# Shaping a minibinder against a Streptomyces MerR protein

The target is the mercuric resistance operon regulatory protein from an unclassified Streptomyces: MSDQEEAREEPREYRMKELADAAGITVRTVRFYRERGLIPPPRREGRIAWYDAHHLARLRTIAALLERGHTLNGIADLATAFESGRDVGEVLGLGEPTEETPVRLTPEALADHFEGEVTAENLATALELGYLATDGDDLVHISRRLLDVSAALVREGVPLAAVFDAARQVRTHADALAELFATTLQTHAGATDPRTLRPLAKSVVDAELSMALDRHLRKG

The starting design is a 65-residue minibinder: MSFKEQLNKLYDELKEEAEEKKKEGAPKEYIEFAEKLLNDIAKNKKYNPKFFSYILIIIRILKFS

A model of the two together, with the target as the first chain:
Amino acid sequence: MSDQEEAREEPREYRMKELADAAGITVRTVRFYRERGLIPPPRREGRIAWYDAHHLARLRTIAALLERGHTLNGIADLATAFESGRDVGEVLGLGEPTEETPVRLTPEALADHFEGEVTAENLATALELGYLATDGDDLVHISRRLLDVSAALVREGVPLAAVFDAARQVRTHADALAELFATTLQTHAGATDPRTLRPLAKSVVDAELSMALDRHLRKG
Amino acid sequence: MSFKEQLNKLYDELKEEAEEKKKEGAPKEYIEFAEKLLNDIAKNKKYNPKFFSYILIIIRILKFS
């Protein structure tokens, strides 16, 4: 006579079948949602996939939205938008050791920095590039110095769309350089320690960019 | 241009884009949700910081869906 009196804590982690049962859906539905990116990937322990209470809560939210007539694509977009405002570092994949300082700002401050350039298209590009997110009622820019540079360029008359076009190309190069340095250290030194990689990579790129700028300015 | 004028201009852009997407046959549920958020903004006489969050959500619906 003890089975009704005590609140039972839910298990911390689930196998896929247990998760599906707890959410009231099939394993095939859980797998389908995972393939569409509607729930985060599981934690892996060898061949075993582990799901947690966050996964269960997400599945229950999806079910409630479907009952109200939302589409799966719309649910995916809403989930991404809402989660973007909760942890800028996690959302953007930057993780905890980053040298960039995020900036909290009001929409009014954003409009002051970029007067005439806060358009639907420019906001969409900022979201696509991962520069702008929400955290509760606040806006967050991932990098104070990128915000400041972008605002300075716009103040000098460069359209924000052109700033973003350049930023996209710079990101492509930065991603390739980061991969090159990480791979080189992993291949030849046997490990990639972020504390070793970061200052070395930045020093090399800074020196080479400085010399490339000198070569470019001599042509002009 | 004041912040309120910039916000009104942005709202008008998004409202027009929602109507265009509707004519293009975008999924009805997407457009209806975007229109619901636009209407919530329009009903309020005072600016609420959550309206800019709504604007970002509307943009994701209209431009990335």

The site spans two helical stretches of the target, around P107–A111 and A120–E128, and neighbouring loops and strands. Acidic residues border a nonpolar patch that includes L110, L123, L127 and L139. The binder meets it mainly with helices 1 and 3.

All structures and binding outcomes here are predictions, with no affinity measurements behind them. Each variant is compared with the incumbent, the best design so far. Residues numbered up to 65 are the binder's unless marked otherwise, and higher numbers are the target's.

## Helix 1 and the end of helix 3

The first variant combines L10->F and F64->H. L10 lies against T119, A120 and L123, and F64 against A124 and E128. The predicted effect is strongly negative, and no reliable complex emerges. A ring may crowd position 10, or histidine may be too polar at 64.

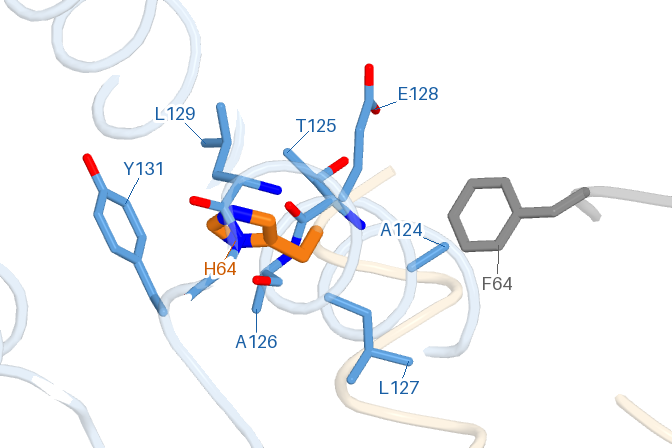
F64->H laid onto the incumbent's pose near A124 and E128, with the old side chain gray, the new one orange and target residues blue. These views use one predicted model apiece and draw its polar contacts as dashes; some don't hold up in repeat predictions, and the text doesn't count them.

Next come M1->K, Q6->F, L10->K and E29->R. M1 makes a backbone hydrogen bond to E115, Q6 touches that same residue, L10 sits by L123, and E29 grazes H70. Together they have a large negative predicted effect, leaving the binding mode uncertain. Burying lysine's charge at position 10 is one plausible cost among four changes.

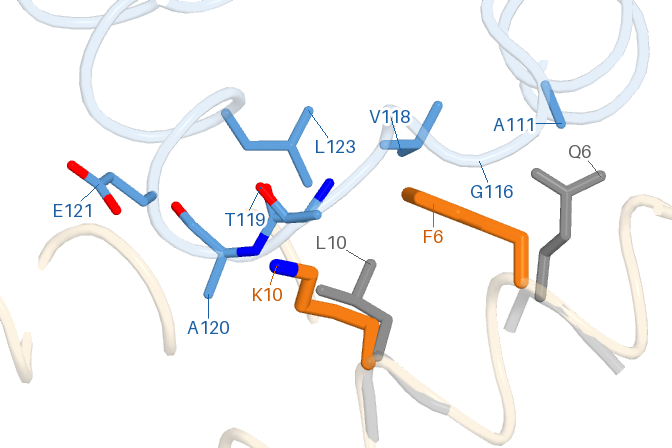
L10->K and Q6->F laid onto the incumbent's pose near A111, V118, A120 and L123.

Another variant revisits M1, L10 and E29 and adds F3, which covers P107, E108 and A111. Its changes are M1->H, F3->Y, L10->I and E29->D. The predicted effect is sharply negative. Most of these changes are conservative, and without a dependable structure none can be singled out.

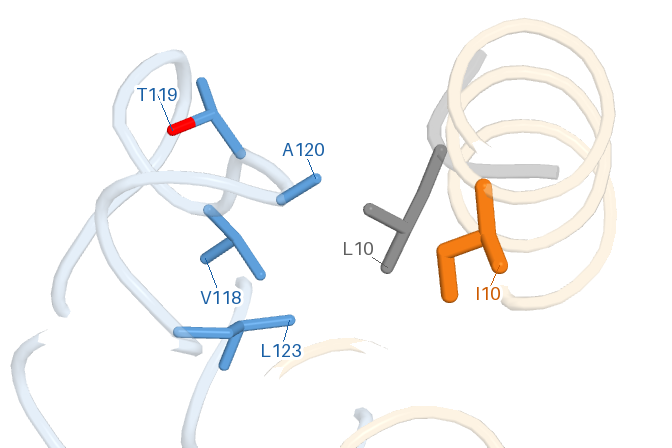
L10->I laid onto the incumbent's pose beside V118, T119, A120 and L123.

E29->P alters the helix 2 residue that brushes H70, while S65->A alters a terminus with no lasting contact. Here the predicted effect is negative. P29 meets target T61 as the binder moves, and K63 trades its contacts with A120 and A124 for a salt bridge to E128. Proline may distort helix 2 enough to reseat the binder.

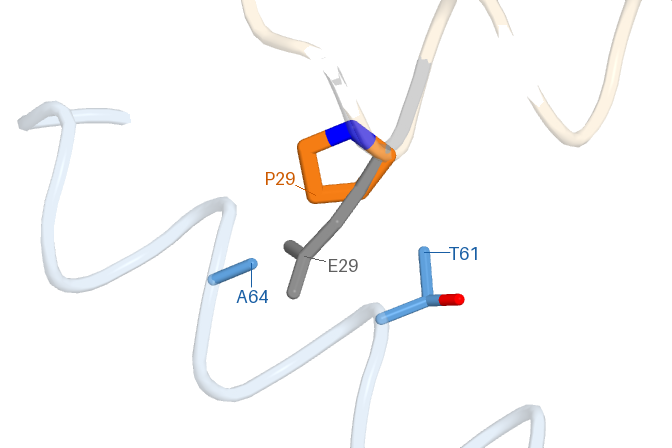
E29->P near target T61 and A64, with the old binder laid onto the new pose.

I57->E and F64->L both fall in helix 3. I57 has no stable target contact, and F64 rests on A124 and E128. The predicted effect is positive, and this variant becomes the incumbent. The binder resettles with L64 against A124 and L127, while E57 stays off the target. Leucine against leucine may suit this spot better than a ring beside glutamate, though E57 could also contribute.

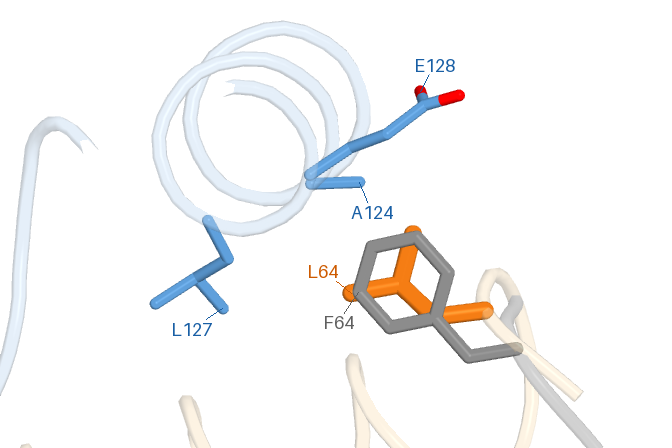
F64->L beside A124, L127 and E128, with the old binder laid onto the new pose.

On this background, L10->I is paired with F33->Y. L10 now touches V118, T119, A120 and L123, and F33 has no steady partner. The pair has a positive predicted effect and is carried forward. I10 keeps all but L123, Y33 stays clear of the target, and the hydrogen bonds from M1 and E13 disappear. These contacts do not explain the gain. Still, L10->I also appeared in a variant that fared badly, so its companions or background evidently matter.

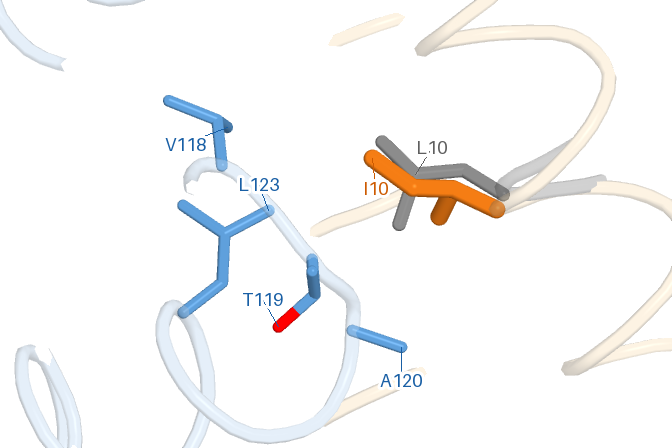
L10->I beside V118, T119, A120 and L123, with the old binder laid onto the new pose.

## The acidic rim

P49->R replaces a contact with D137. It comes with K63->Q, at a lysine that lies over A120 and A124 and forms a salt bridge with E121. The predicted effect is strongly negative. R49 gains a salt bridge to D138 and Q63 hydrogen-bonds to the backbone of A124, but the binder moves and L64 leaves A124 and L127. The new polar contacts apparently cannot replace the E121 pairing and the lost packing.

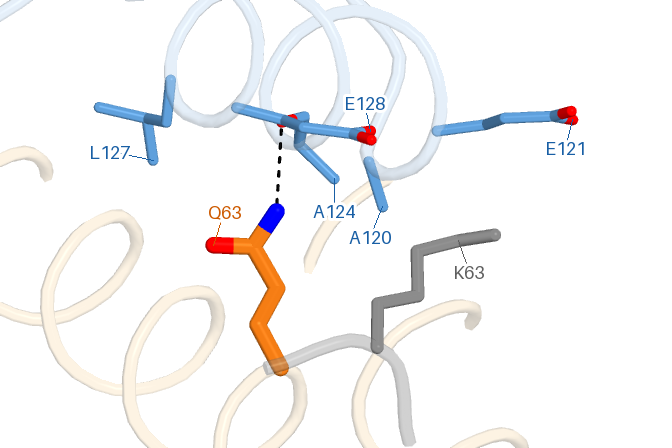
K63->Q beside A120, E121 and A124.

F3->E and R60->E replace the ring over P107, E108 and A111 and the arginine lying along L127. A large negative effect is predicted, with no trustworthy placement of the binder. Both changes probably sacrifice packing while bringing negative charge to an already acidic surface.

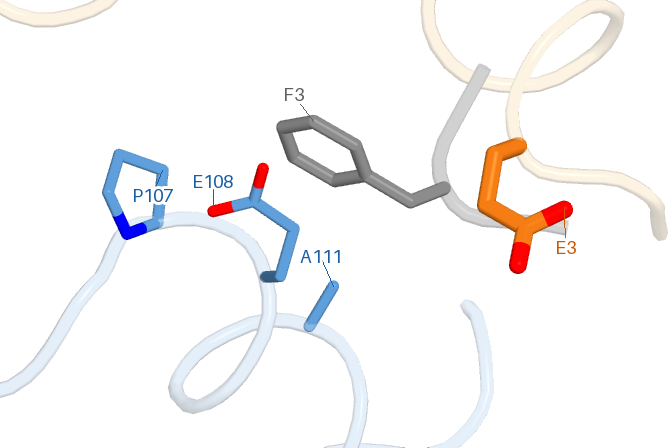
F3->E laid onto the incumbent's pose near P107, E108 and A111.

E29->I changes a residue now clear of the target, and K63->E changes the partner of E121. The predicted effect is again heavily negative, and the complex is poorly defined. Turning a salt bridge into repulsion is the likely cause, consistent with the glutamine variant, although neither tests position 63 alone.

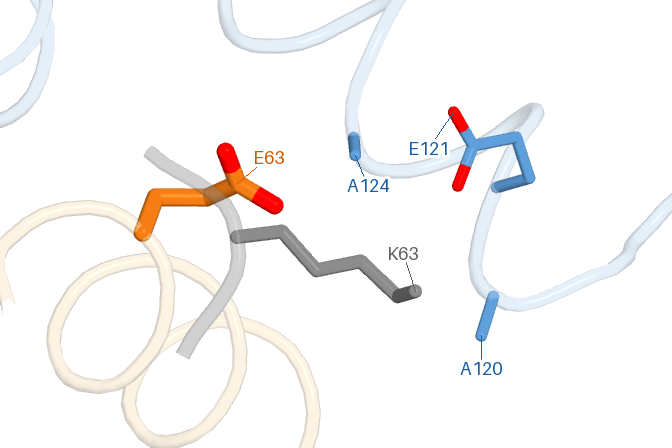
K63->E laid onto the incumbent's pose near A120, E121 and A124.

## The nonpolar patch and its flanks

Q6->L and L64->P alter contacts with G116 and with A124 and L127, respectively. Their predicted effect is strongly negative. The binder adopts another orientation, with L6 on P107 and V118 and P64 out of contact. Proline probably disrupts the end of helix 3, so this says little about leucine at 6.

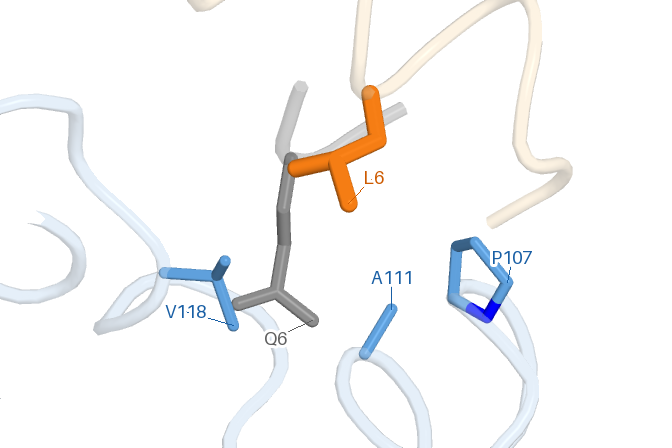
Q6->L near P107, A111 and V118, with the old binder laid onto the new pose.

K50 only skims D137, whereas L56 nestles among L123, L127 and T134. With K50->Q and L56->E, the predicted effect is severely negative and no convincing complex forms. A carboxylate between two leucines would give up water with little in return.

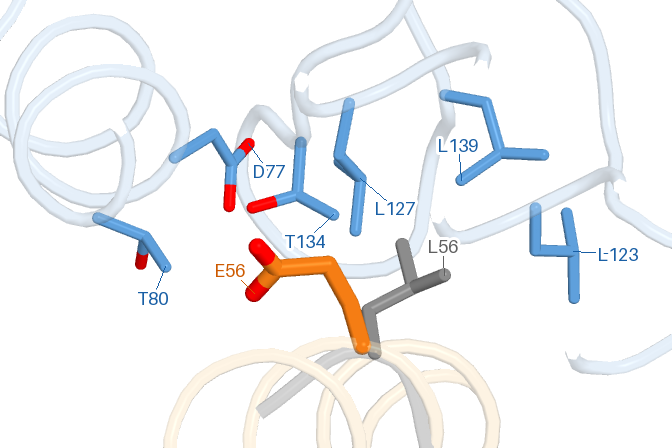
L56->E laid onto the incumbent's pose among L123, L127 and T134.

L56->I changes that same leucine, alongside R60->Q at the arginine over L127. The predicted effect is negative. In a shifted complex, I56 keeps L127 and T134 but loses L123, and Q60 only grazes A81, F82 and S84. Isoleucine branches closer to the backbone and may fit less well, though losing the arginine could also matter.

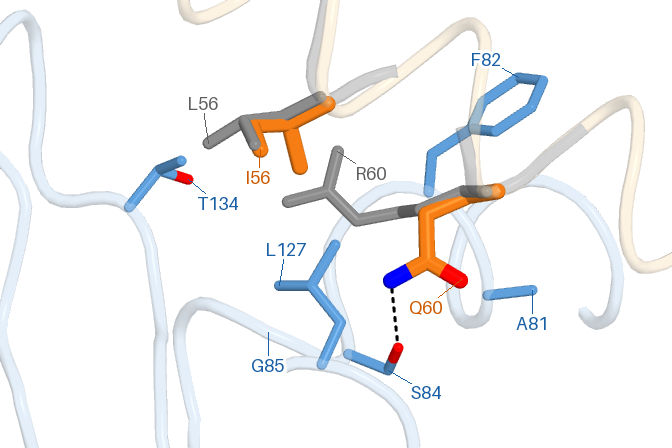
L56->I and R60->Q near L127, T134, A81 and F82, with the old binder laid onto the new pose.

L56->V shortens the side chain at the patch, and S65->G changes the free terminus. This too has a negative predicted effect. The binder slides, V56 misses L123, and I59 loses A120. Valine and isoleucine forfeit the same contact, suggesting that leucine's shape matters as well as its hydrophobicity.

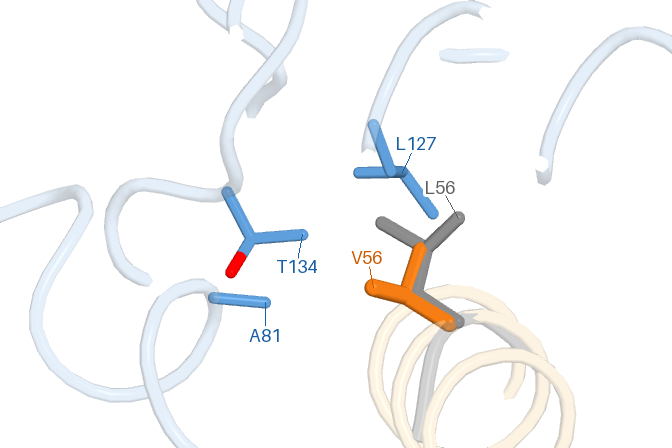
L56->V near L127 and T134, with the old binder laid onto the new pose.

Q6->M, K9->R, Y30->N and I55->L arrive together. Of the old residues, only Q6 has a steady contact, with G116. The predicted effect is positive, and all four pass into the incumbent. M6 now lies on A111 and V118, while the other three remain off the target. Flexible, nonpolar methionine plausibly suits that surface, but its contribution is not isolated.

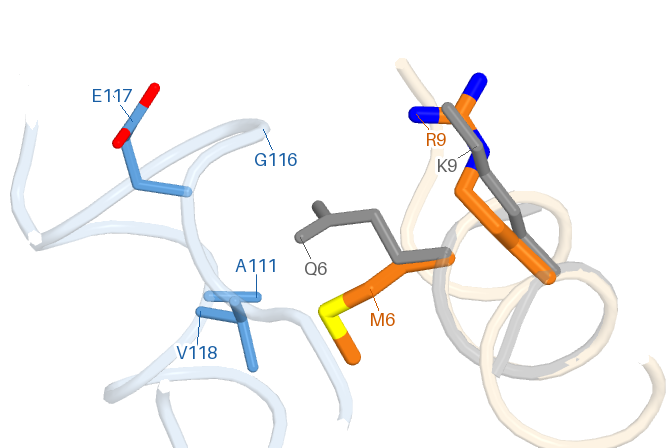
Q6->M and K9->R near A111, G116 and V118.

F52->D and I59->M alter two central positions. F52 sits among P107, L110, L123 and L139, and I59 spans A120, L123 and A124. The prediction is a large negative effect, with no reliable binding mode. Aspartate would leave the ring's nonpolar pocket unfilled and put a charge near D137, which could mask any effect of M59.

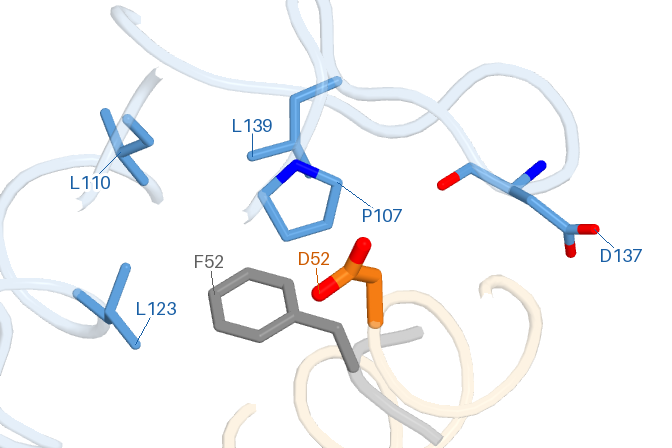
F52->D laid onto the incumbent's pose among P107, L110, L123 and L139.

F3->L replaces the ring on P107, E108 and A111, and L56->P the leucine now resting on L123. The predicted effect is strongly negative. The binder docks differently, with L3 retaining only P107 and P56 displaced to A124 and E128. A mid-helix proline probably deforms the main binding face.

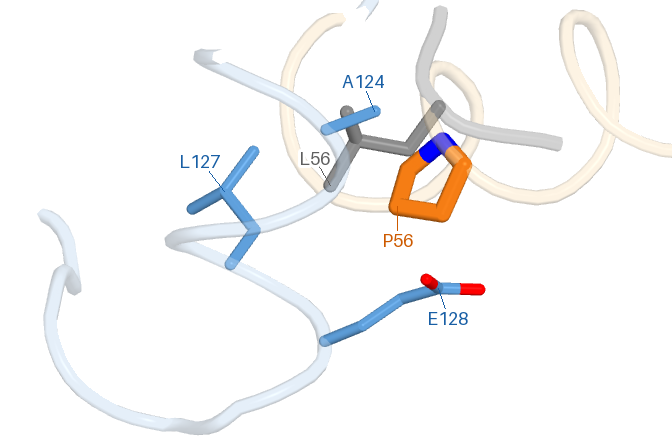
L56->P near A124, L127 and E128, with the old binder laid onto the new pose.

## The interface margins

E13->R and Y47->H change residues that lightly brush A120 and the P107–E108 pair, respectively. The predicted effect is neutral, so the incumbent stays. R13 forms a salt bridge with E121, but H47 makes no lasting contact, P49 leaves D137, and S53 loses its hydrogen bond to the G136 backbone. Gains and losses may cancel.

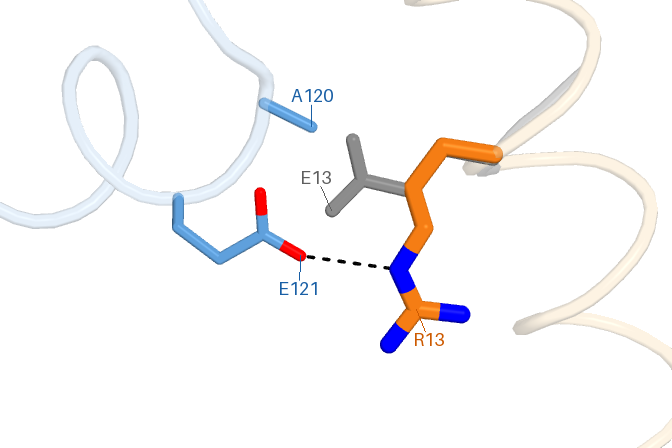
E13->R beside A120 and E121.

## What the target asks of a binder

The best design carries Q6->M, K9->R, L10->I, Y30->N, F33->Y, I55->L, I57->E and F64->L. It is predicted to be far better than the start, with a confidently modelled interface.

Its sequence is: MSFKEMLNRIYDELKEEAEEKKKEGAPKENIEYAEKLLNDIAKNKKYNPKFFSYLLEIIRILKLS

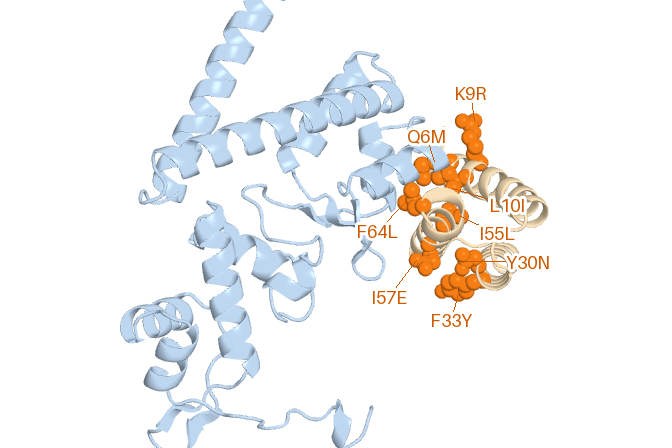
The final complex, with the target pale blue, the binder pale orange and side chains that differ from the start as orange spheres.

The predictions favor a nonpolar face on helix 3: an aromatic ring at 52 in the pocket by L110 and L139, leucine at 56 reaching L123, isoleucine at 59 over A120 and A124, and leucine at 64 against L127. Helix 1 extends that face with F3 on P107 and A111, and with M6 and I10 around V118.

At the rim, they favor long, positive side chains, with K63 paired to E121 and R60 lying along L127. They disfavor acids at 3, 52, 56, 60 and 63, proline within the helices, and isoleucine or valine at 56. Because every variant combines changes, these preferences remain inferences, and an added salt bridge does not by itself ensure better predicted binding.